Designing a nanobody against a bacterial lactoylglutathione lyase-like lyase

Target lyase: MLDHAILTVSNIEVSVAFYEAALKPLSIKFLAPYKGSDGHPDLWGFGTGKNIFFWLKHGKPHPEAIHLGFVAESNDVVDAFYKASIAAGAKENISPRARIEYYPGYYAADVFDPDGYSFEAVHKN

Starting nanobody: QLQLVETGGGLVKPGGSLRLSCVVSGFDISYSLLAWVRQAPGKELEWVSDINPFTNDKYYADSVKGRFTISTDNAKNTLYLQMSSLKPEDTAVYYCARESMFIPGTYDYWGQGTQVTVSS

The two are predicted to dock like this:
């Protein structure tokens, strides 16, 4: 099971504001900055409750290197994720729809973040 | 040097109130979970409450819910526990502690504790 992911972004303030808005329909929120020390970078942490599992780090982005999918609890949550992401300034990629090329119950939407990272919300019916 | 210093303990009658304070130095409380943990005589440590000072999200043990209020003053780098409707079973040494954001429920720095005694 994946414990966490760290995404390198070019502008922390922009990306924190973006993900705070885009991930809100998934009940994922900005939980804390983490001050690094002794060579460890600063991080900005998102999660649910006390569980932080999605971190941002400042640096040179590599949007071609990774795609992230977030679990959505329903198709309606996927739709809300897409609307919130676009309203926050995401570039559209794939509007909410069934992805029958994967499996008939796979319902997802994809967007690009401020650095061009693609990410999605997915509900598996 | 990282230090957490609790004050505000004492002797109080059942039904009374106390406010505990924990002054933190050596780190900014806004970047960590902060907790109150207590130990009654002859008992194991019992988690009481924690707070994320950045979000102000607060969590309570069932045994204190509705009677205790956790809070922070981030500008003073200080954690509080307002205790009301105190019961004899609340008698304990109360510690403030820094809780890990990576592994919640684990603590890496502790105060020396303050005694709370609830007795007639």

The site comprises target strand residues Lys29 to Tyr34, Leu43, Asn51, Ile52 and Trp55, with loop residues Gly49 and Lys50. Numbering is sequential along each chain, with no antibody scheme.

In the binder's CDR1, Tyr31 meets target Pro33 and Leu33 meets target Lys50. CDR2 covers target Lys29 to Pro33 and Lys50, while CDR3 reaches target Ala32, Tyr34, Lys50, Ile52 and Trp55. All structures and binding effects here are computed, not measured, and may be mistaken. Each candidate is compared with the parent, the best design so far.

1. What does Y31R/D50L do to the starting design? Prediction: It is expected to reduce affinity sharply. In the parent, binder Tyr31 rests on target Pro33 and binder Asp50 forms a salt bridge with target Lys50. The candidate cannot be placed reliably. Losing the charge pair is a plausible cause, but the swaps are not separated.

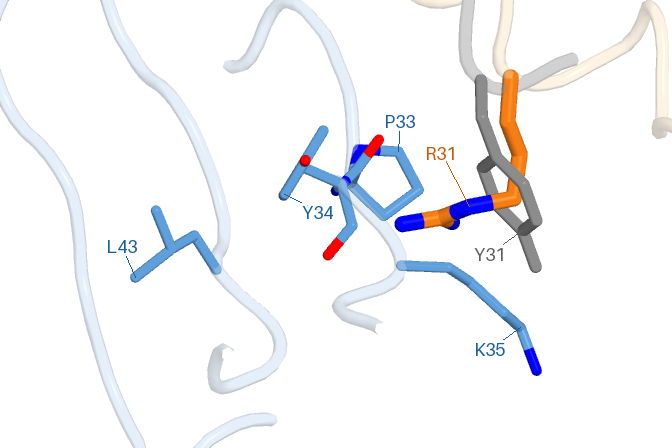
Y31R laid onto the parent's pose, with the old side chain gray, the new one orange, and target Pro33, Tyr34, Lys35 and Leu43 blue. Here and below, any dashes link polar atoms that lie close in one sampled model; the text counts only contacts that most of the models share.

2. How does N52T, a polar exchange in CDR2, fare? Prediction: A large drop in affinity is expected. Binder Asn52 hydrogen-bonds to the backbone of target Leu31, and with threonine no dependable binding mode emerges. The shorter, branched side chain may not reach that backbone.

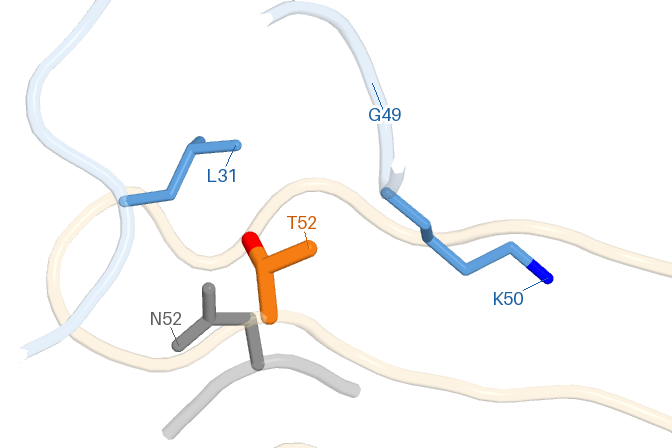
N52T beside target Leu31, Gly49 and Lys50.

3. What follows from T55V, which trades a hydroxyl for a methyl in CDR2? Prediction: This swap is expected to enhance affinity. Both side chains touch target Leu31, but valine probably suits that nonpolar neighbor better. Binder Met101 also gains contact with target Tyr34. This candidate becomes the parent.

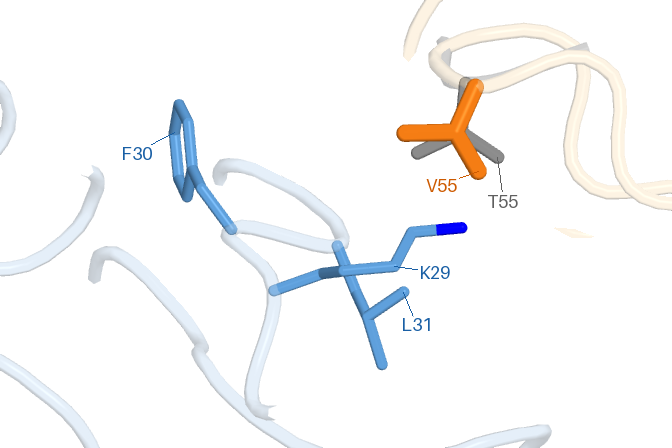
T55V beside target Lys29, Phe30 and Leu31.

4. What happens with Y31N in CDR1? Prediction: It is expected to reduce affinity. Asparagine still touches target Pro33, but binder Phe54 loses the contact it has with target Leu31 in the parent. A small amide may cover proline less well than an aromatic ring, at least in this setting.

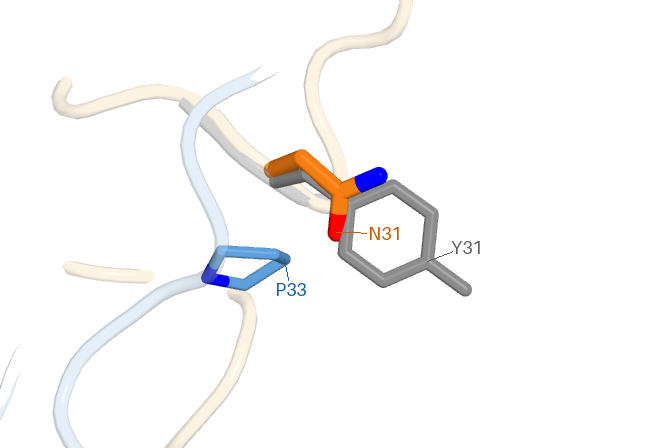
Y31N beside target Pro33.

5. And with a CDR2 swap added, as Y31N/F54R? Prediction: Affinity is expected to stay about the same. Binder Asn31 still meets target Pro33. Where binder Phe54 spans target Phe30 to Pro33, arginine keeps only Phe30, and binder Val55 gains target Lys29. These contacts do not explain why the pair fares better than Y31N alone. The parent stays.

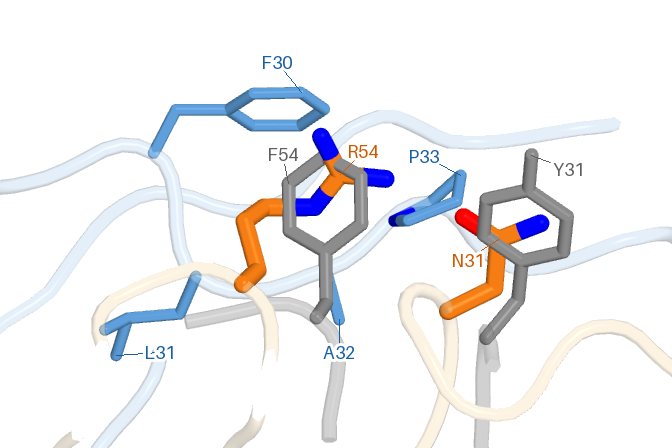
Y31N/F54R with target Phe30, Leu31, Ala32 and Pro33.

6. What does F54R do alone? Prediction: By itself, it is expected to reduce affinity. Arginine forms a salt bridge with target Glu20, and it both touches target Phe30 and hydrogen-bonds to its backbone. However, it gives up target Leu31, Ala32 and Pro33, while binder Met101 loses target Tyr34. The polar gains may not repay the lost packing, though candidate 5 shows that the cost depends on context.

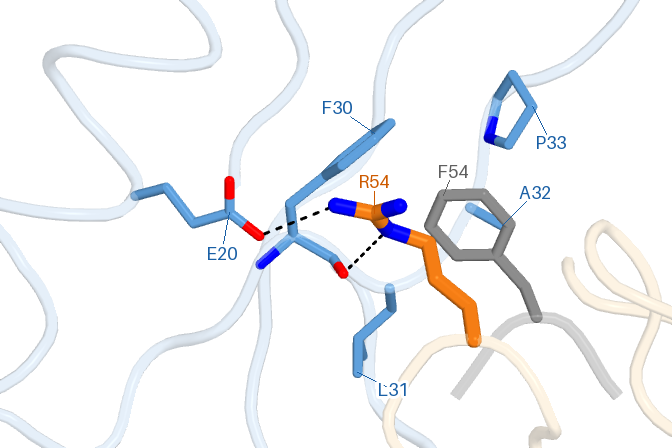
F54R with target Glu20 and Phe30 to Pro33.

7. How does D57S in CDR2 compare? Prediction: It is expected to reduce affinity greatly. Binder Asp57 pairs with target Lys29, and the serine candidate has no trustworthy placement. Neutral serine cannot make a salt bridge, which suggests that this one anchors the loop.

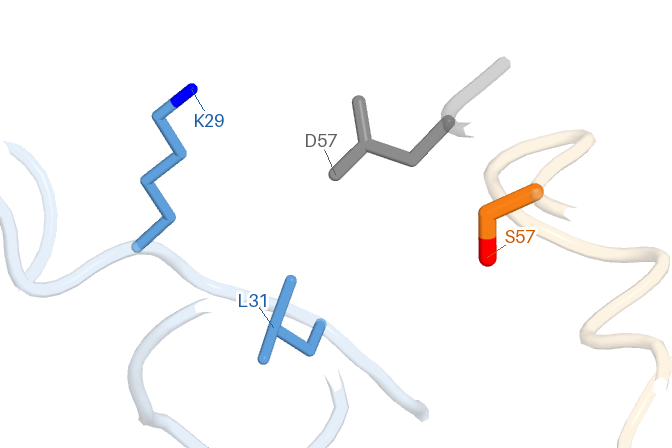
D57S beside target Lys29 and Leu31.

8. What comes of L33M/M101L, in CDR1 and CDR3? Prediction: Together they are expected to enhance affinity. Binder Leu33 has no consistent target contact in this parent, whereas the longer Met33 lies against target Lys50. Binder Leu101 keeps target Ala32 and Ile52 but lets go of Tyr34. Packing along the lysine's hydrocarbon stem may help, though neither swap can take sole credit. Both carry forward.

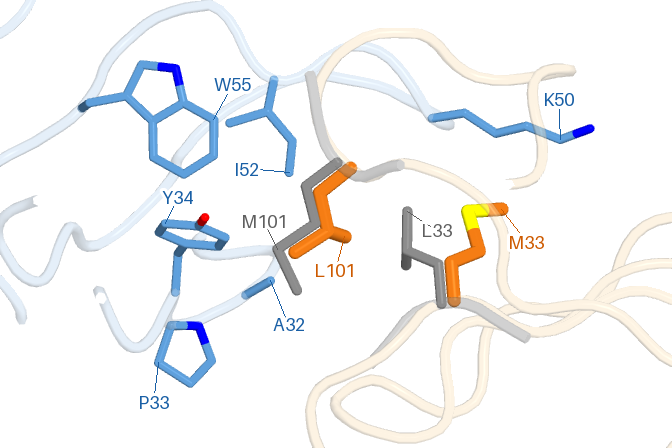
L33M/M101L with target Ala32, Pro33, Tyr34, Lys50, Ile52 and Trp55.

9. Where does Y31E/V55T lead? Prediction: The pair is expected to reduce affinity. Binder Glu31 loses target Pro33, while binder Thr55 keeps target Leu31 and adds Lys29. Elsewhere, binder Phe54 loses target Phe30 and Leu31, and binder Leu101 loses target Ile52. Looser nonpolar packing is a likely reason.

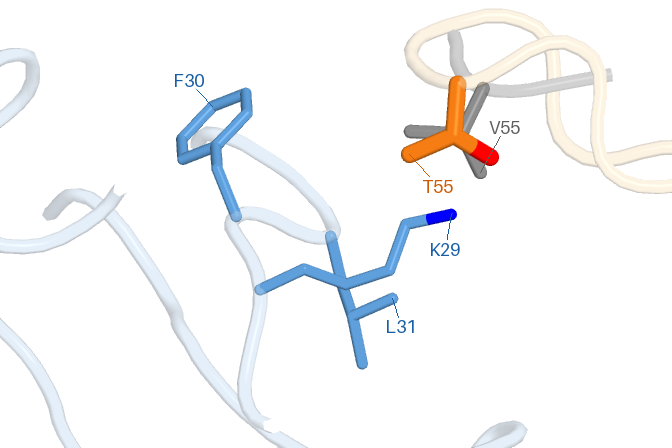
V55T beside target Lys29, Phe30 and Leu31.

10. What about Y31R/F102L, in CDR1 and CDR3? Prediction: Affinity is expected to fall steeply. Binder Arg31 loses target Pro33, although Leu102, like the phenylalanine it replaces, touches target Tyr34 and Trp55. Binder Phe54 and Leu101 shed the same contacts as in candidate 9. Gains elsewhere, including a hydrogen bond from binder Tyr59 to the backbone of target Gly49, apparently do not compensate.

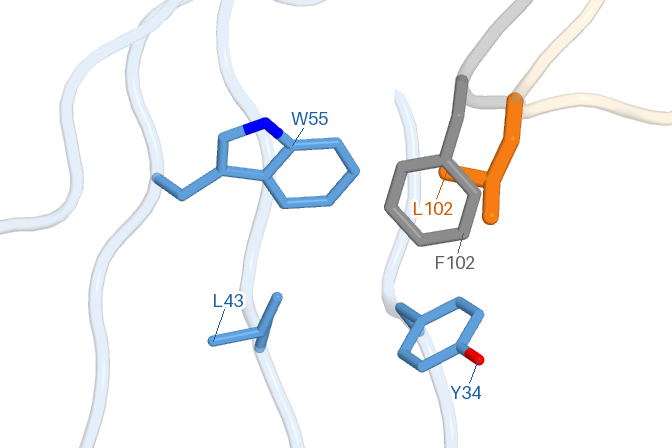
F102L beside target Tyr34, Leu43 and Trp55.

11. How does F54R behave now that the parent carries L33M/M101L? Prediction: Again it is expected to reduce affinity. Arginine engages target Glu20 and Phe30 as before and leaves Leu31, Ala32 and Pro33. Binder Met33, Val55 and Leu101 pick up contacts, yet the ring's broad coverage seems worth more here.

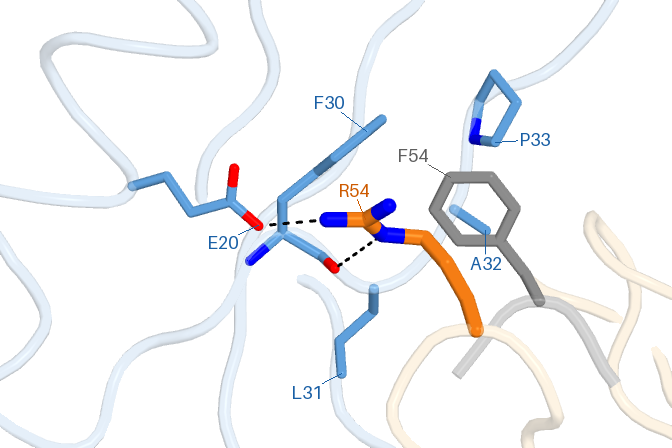
F54R among target Glu20, Phe30, Leu31, Ala32 and Pro33.

12. What is the effect of Y31L/D57G? Prediction: These swaps are expected to reduce affinity severely. They remove the ring on target Pro33 and the charge facing target Lys29, and the binder's position becomes uncertain. Given candidate 7, the missing salt bridge may be enough to account for this.

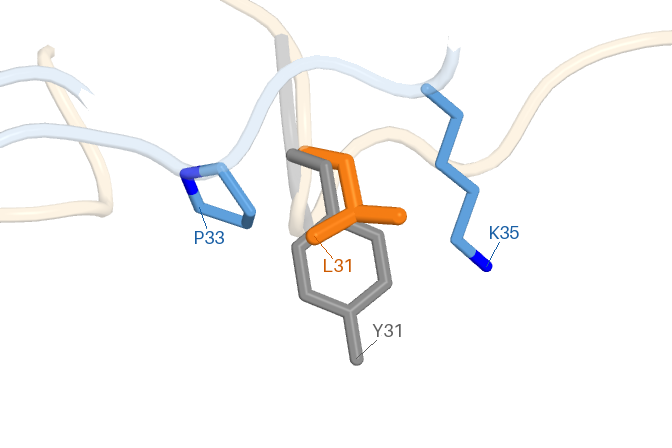
Y31L laid onto the parent's pose, near target Pro33 and Lys35.

13. How does CDR3 respond to L101V/F102M? Prediction: A large reduction in affinity is expected. Binder Val101 keeps target Ala32 but no longer reaches Ile52, while binder Met102 retains target Tyr34 and Trp55. Both replacements are nonpolar, so length or shape probably matters too, at either position or both.

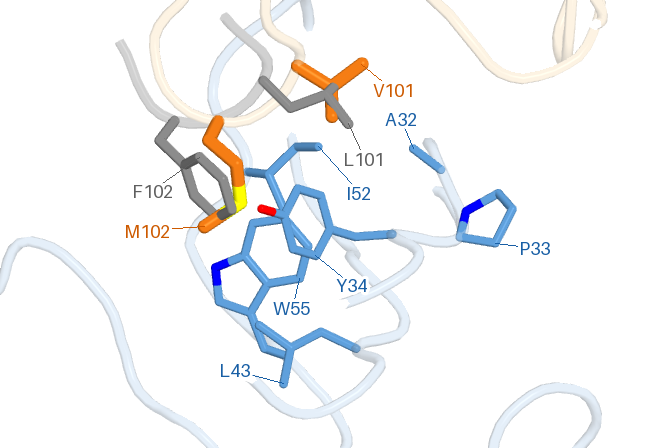
L101V/F102M with target Ala32, Pro33, Tyr34, Leu43, Ile52 and Trp55.

14. What does P53V/Y59W do in CDR2? Prediction: It is expected to enhance affinity. Binder position 53 makes no lasting target contact before or after, and Trp59 lies against target Gly49 and Lys50 just as tyrosine does. The contacts therefore leave the gain unexplained, though a larger ring or a freer backbone could contribute. Both swaps enter the parent.

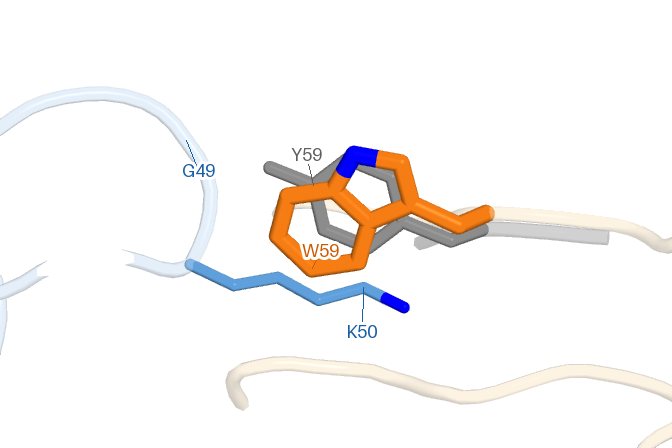
Y59W beside target Gly49 and Lys50.

15. How does N52L fare? Prediction: This swap is expected to reduce affinity. Binder Leu52 touches target Leu31, but its side chain cannot make asparagine's hydrogen bond to that residue's backbone. Together with N52T, this points to a need for a precisely placed polar group.

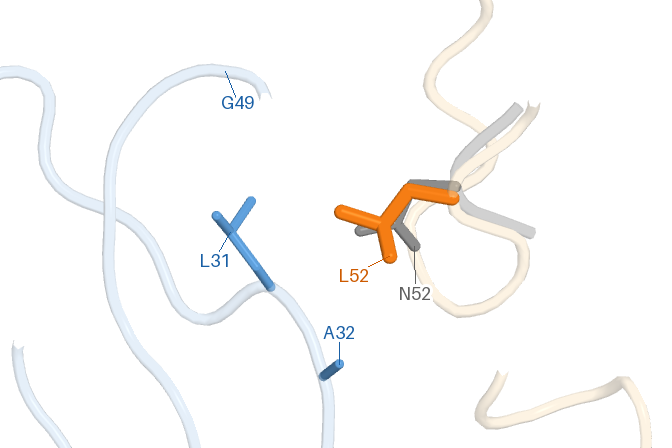
N52L beside target Leu31, Ala32 and Gly49.

16. What results from F54I/W59Y? Prediction: The pair is expected to reduce affinity greatly. In the parent, binder Phe54 covers target Phe30 to Pro33 and binder Trp59 covers target Gly49 and Lys50, but the candidate finds no convincing fit. Earlier parents tolerate Tyr59, so suspicion falls on isoleucine, although it is not tested alone.

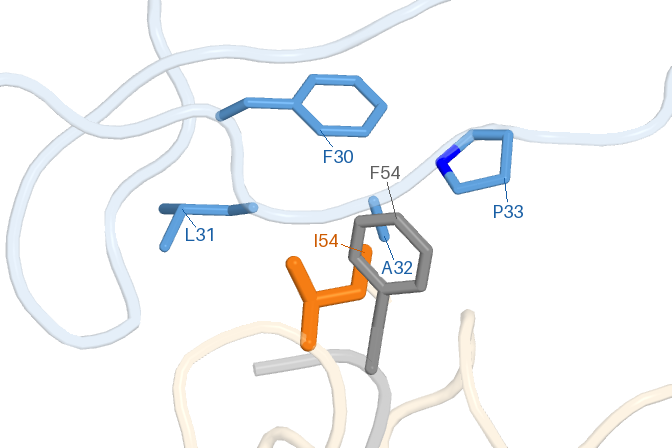
F54I with target Phe30, Leu31, Ala32 and Pro33.

17. What happens with D57K/W59K? Prediction: Much lower affinity is expected. Lysines replace the binder's acid at target Lys29 and its ring at target Gly49 and Lys50, and the complex cannot be modelled with confidence. Repulsion from the target's lysines may compound the lost salt bridge.

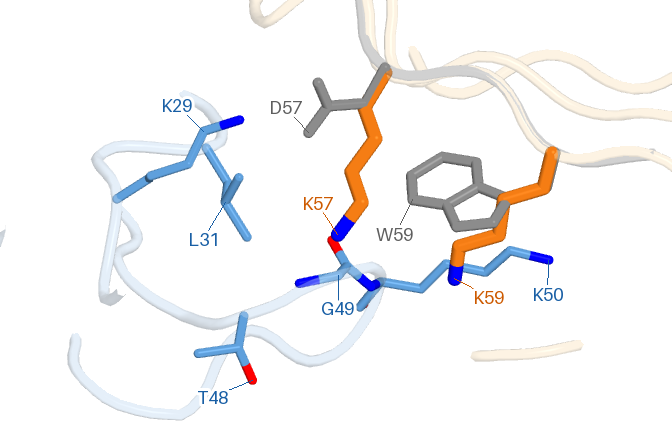
D57K/W59K laid onto the parent's pose, with target Lys29, Leu31, Thr48, Gly49 and Lys50.

The best design overall is candidate 14, which carries L33M/P53V/T55V/Y59W/M101L. It is expected to bind far more strongly than the starting nanobody, and its interface is predicted with confidence.

Final nanobody: QLQLVETGGGLVKPGGSLRLSCVVSGFDISYSMLAWVRQAPGKELEWVSDINVFVNDKWYADSVKGRFTISTDNAKNTLYLQMSSLKPEDTAVYYCARESLFIPGTYDYWGQGTQVTVSS

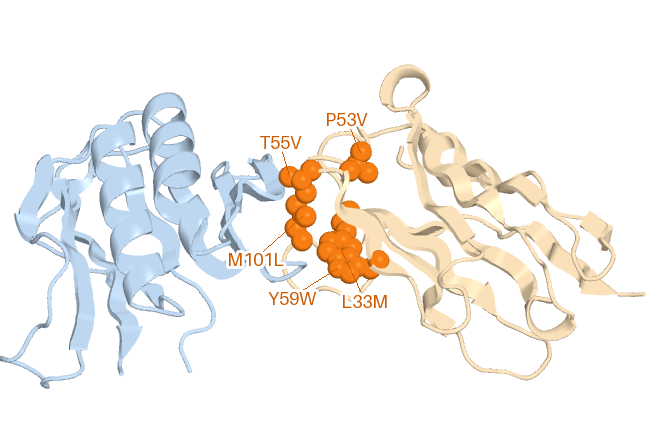
The whole final complex, with the target pale blue, the binder pale orange, and side chains that differ from the start as orange spheres.

The predictions favor a binder that answers the target's lysines with acids, Asp57 for target Lys29 and, less certainly, Asp50 for target Lys50. They also favor binder Asn52, whose amide bonds to the backbone of target Leu31.

Around these polar anchors, they favor aromatic binder side chains: Tyr31 on target Pro33, Phe54 across target Phe30 to Pro33, Trp59 on target Gly49 and Lys50, and Phe102 against target Tyr34 and Trp55. Other nonpolar binder residues fill in, with Val55 at target Leu31, Met33 and Pro104 at target Lys50, and Leu101 at target Ala32 and Ile52. Of the retained swaps, only T55V is tested alone.

The predictions argue against removing the acids, placing lysines opposite the target's own, replacing Asn52, or trimming the CDR3 side chains at 101 and 102 together. They also generally disfavor trading the rings at binder positions 31 and 54 for polar or charged groups, even when a new salt bridge forms.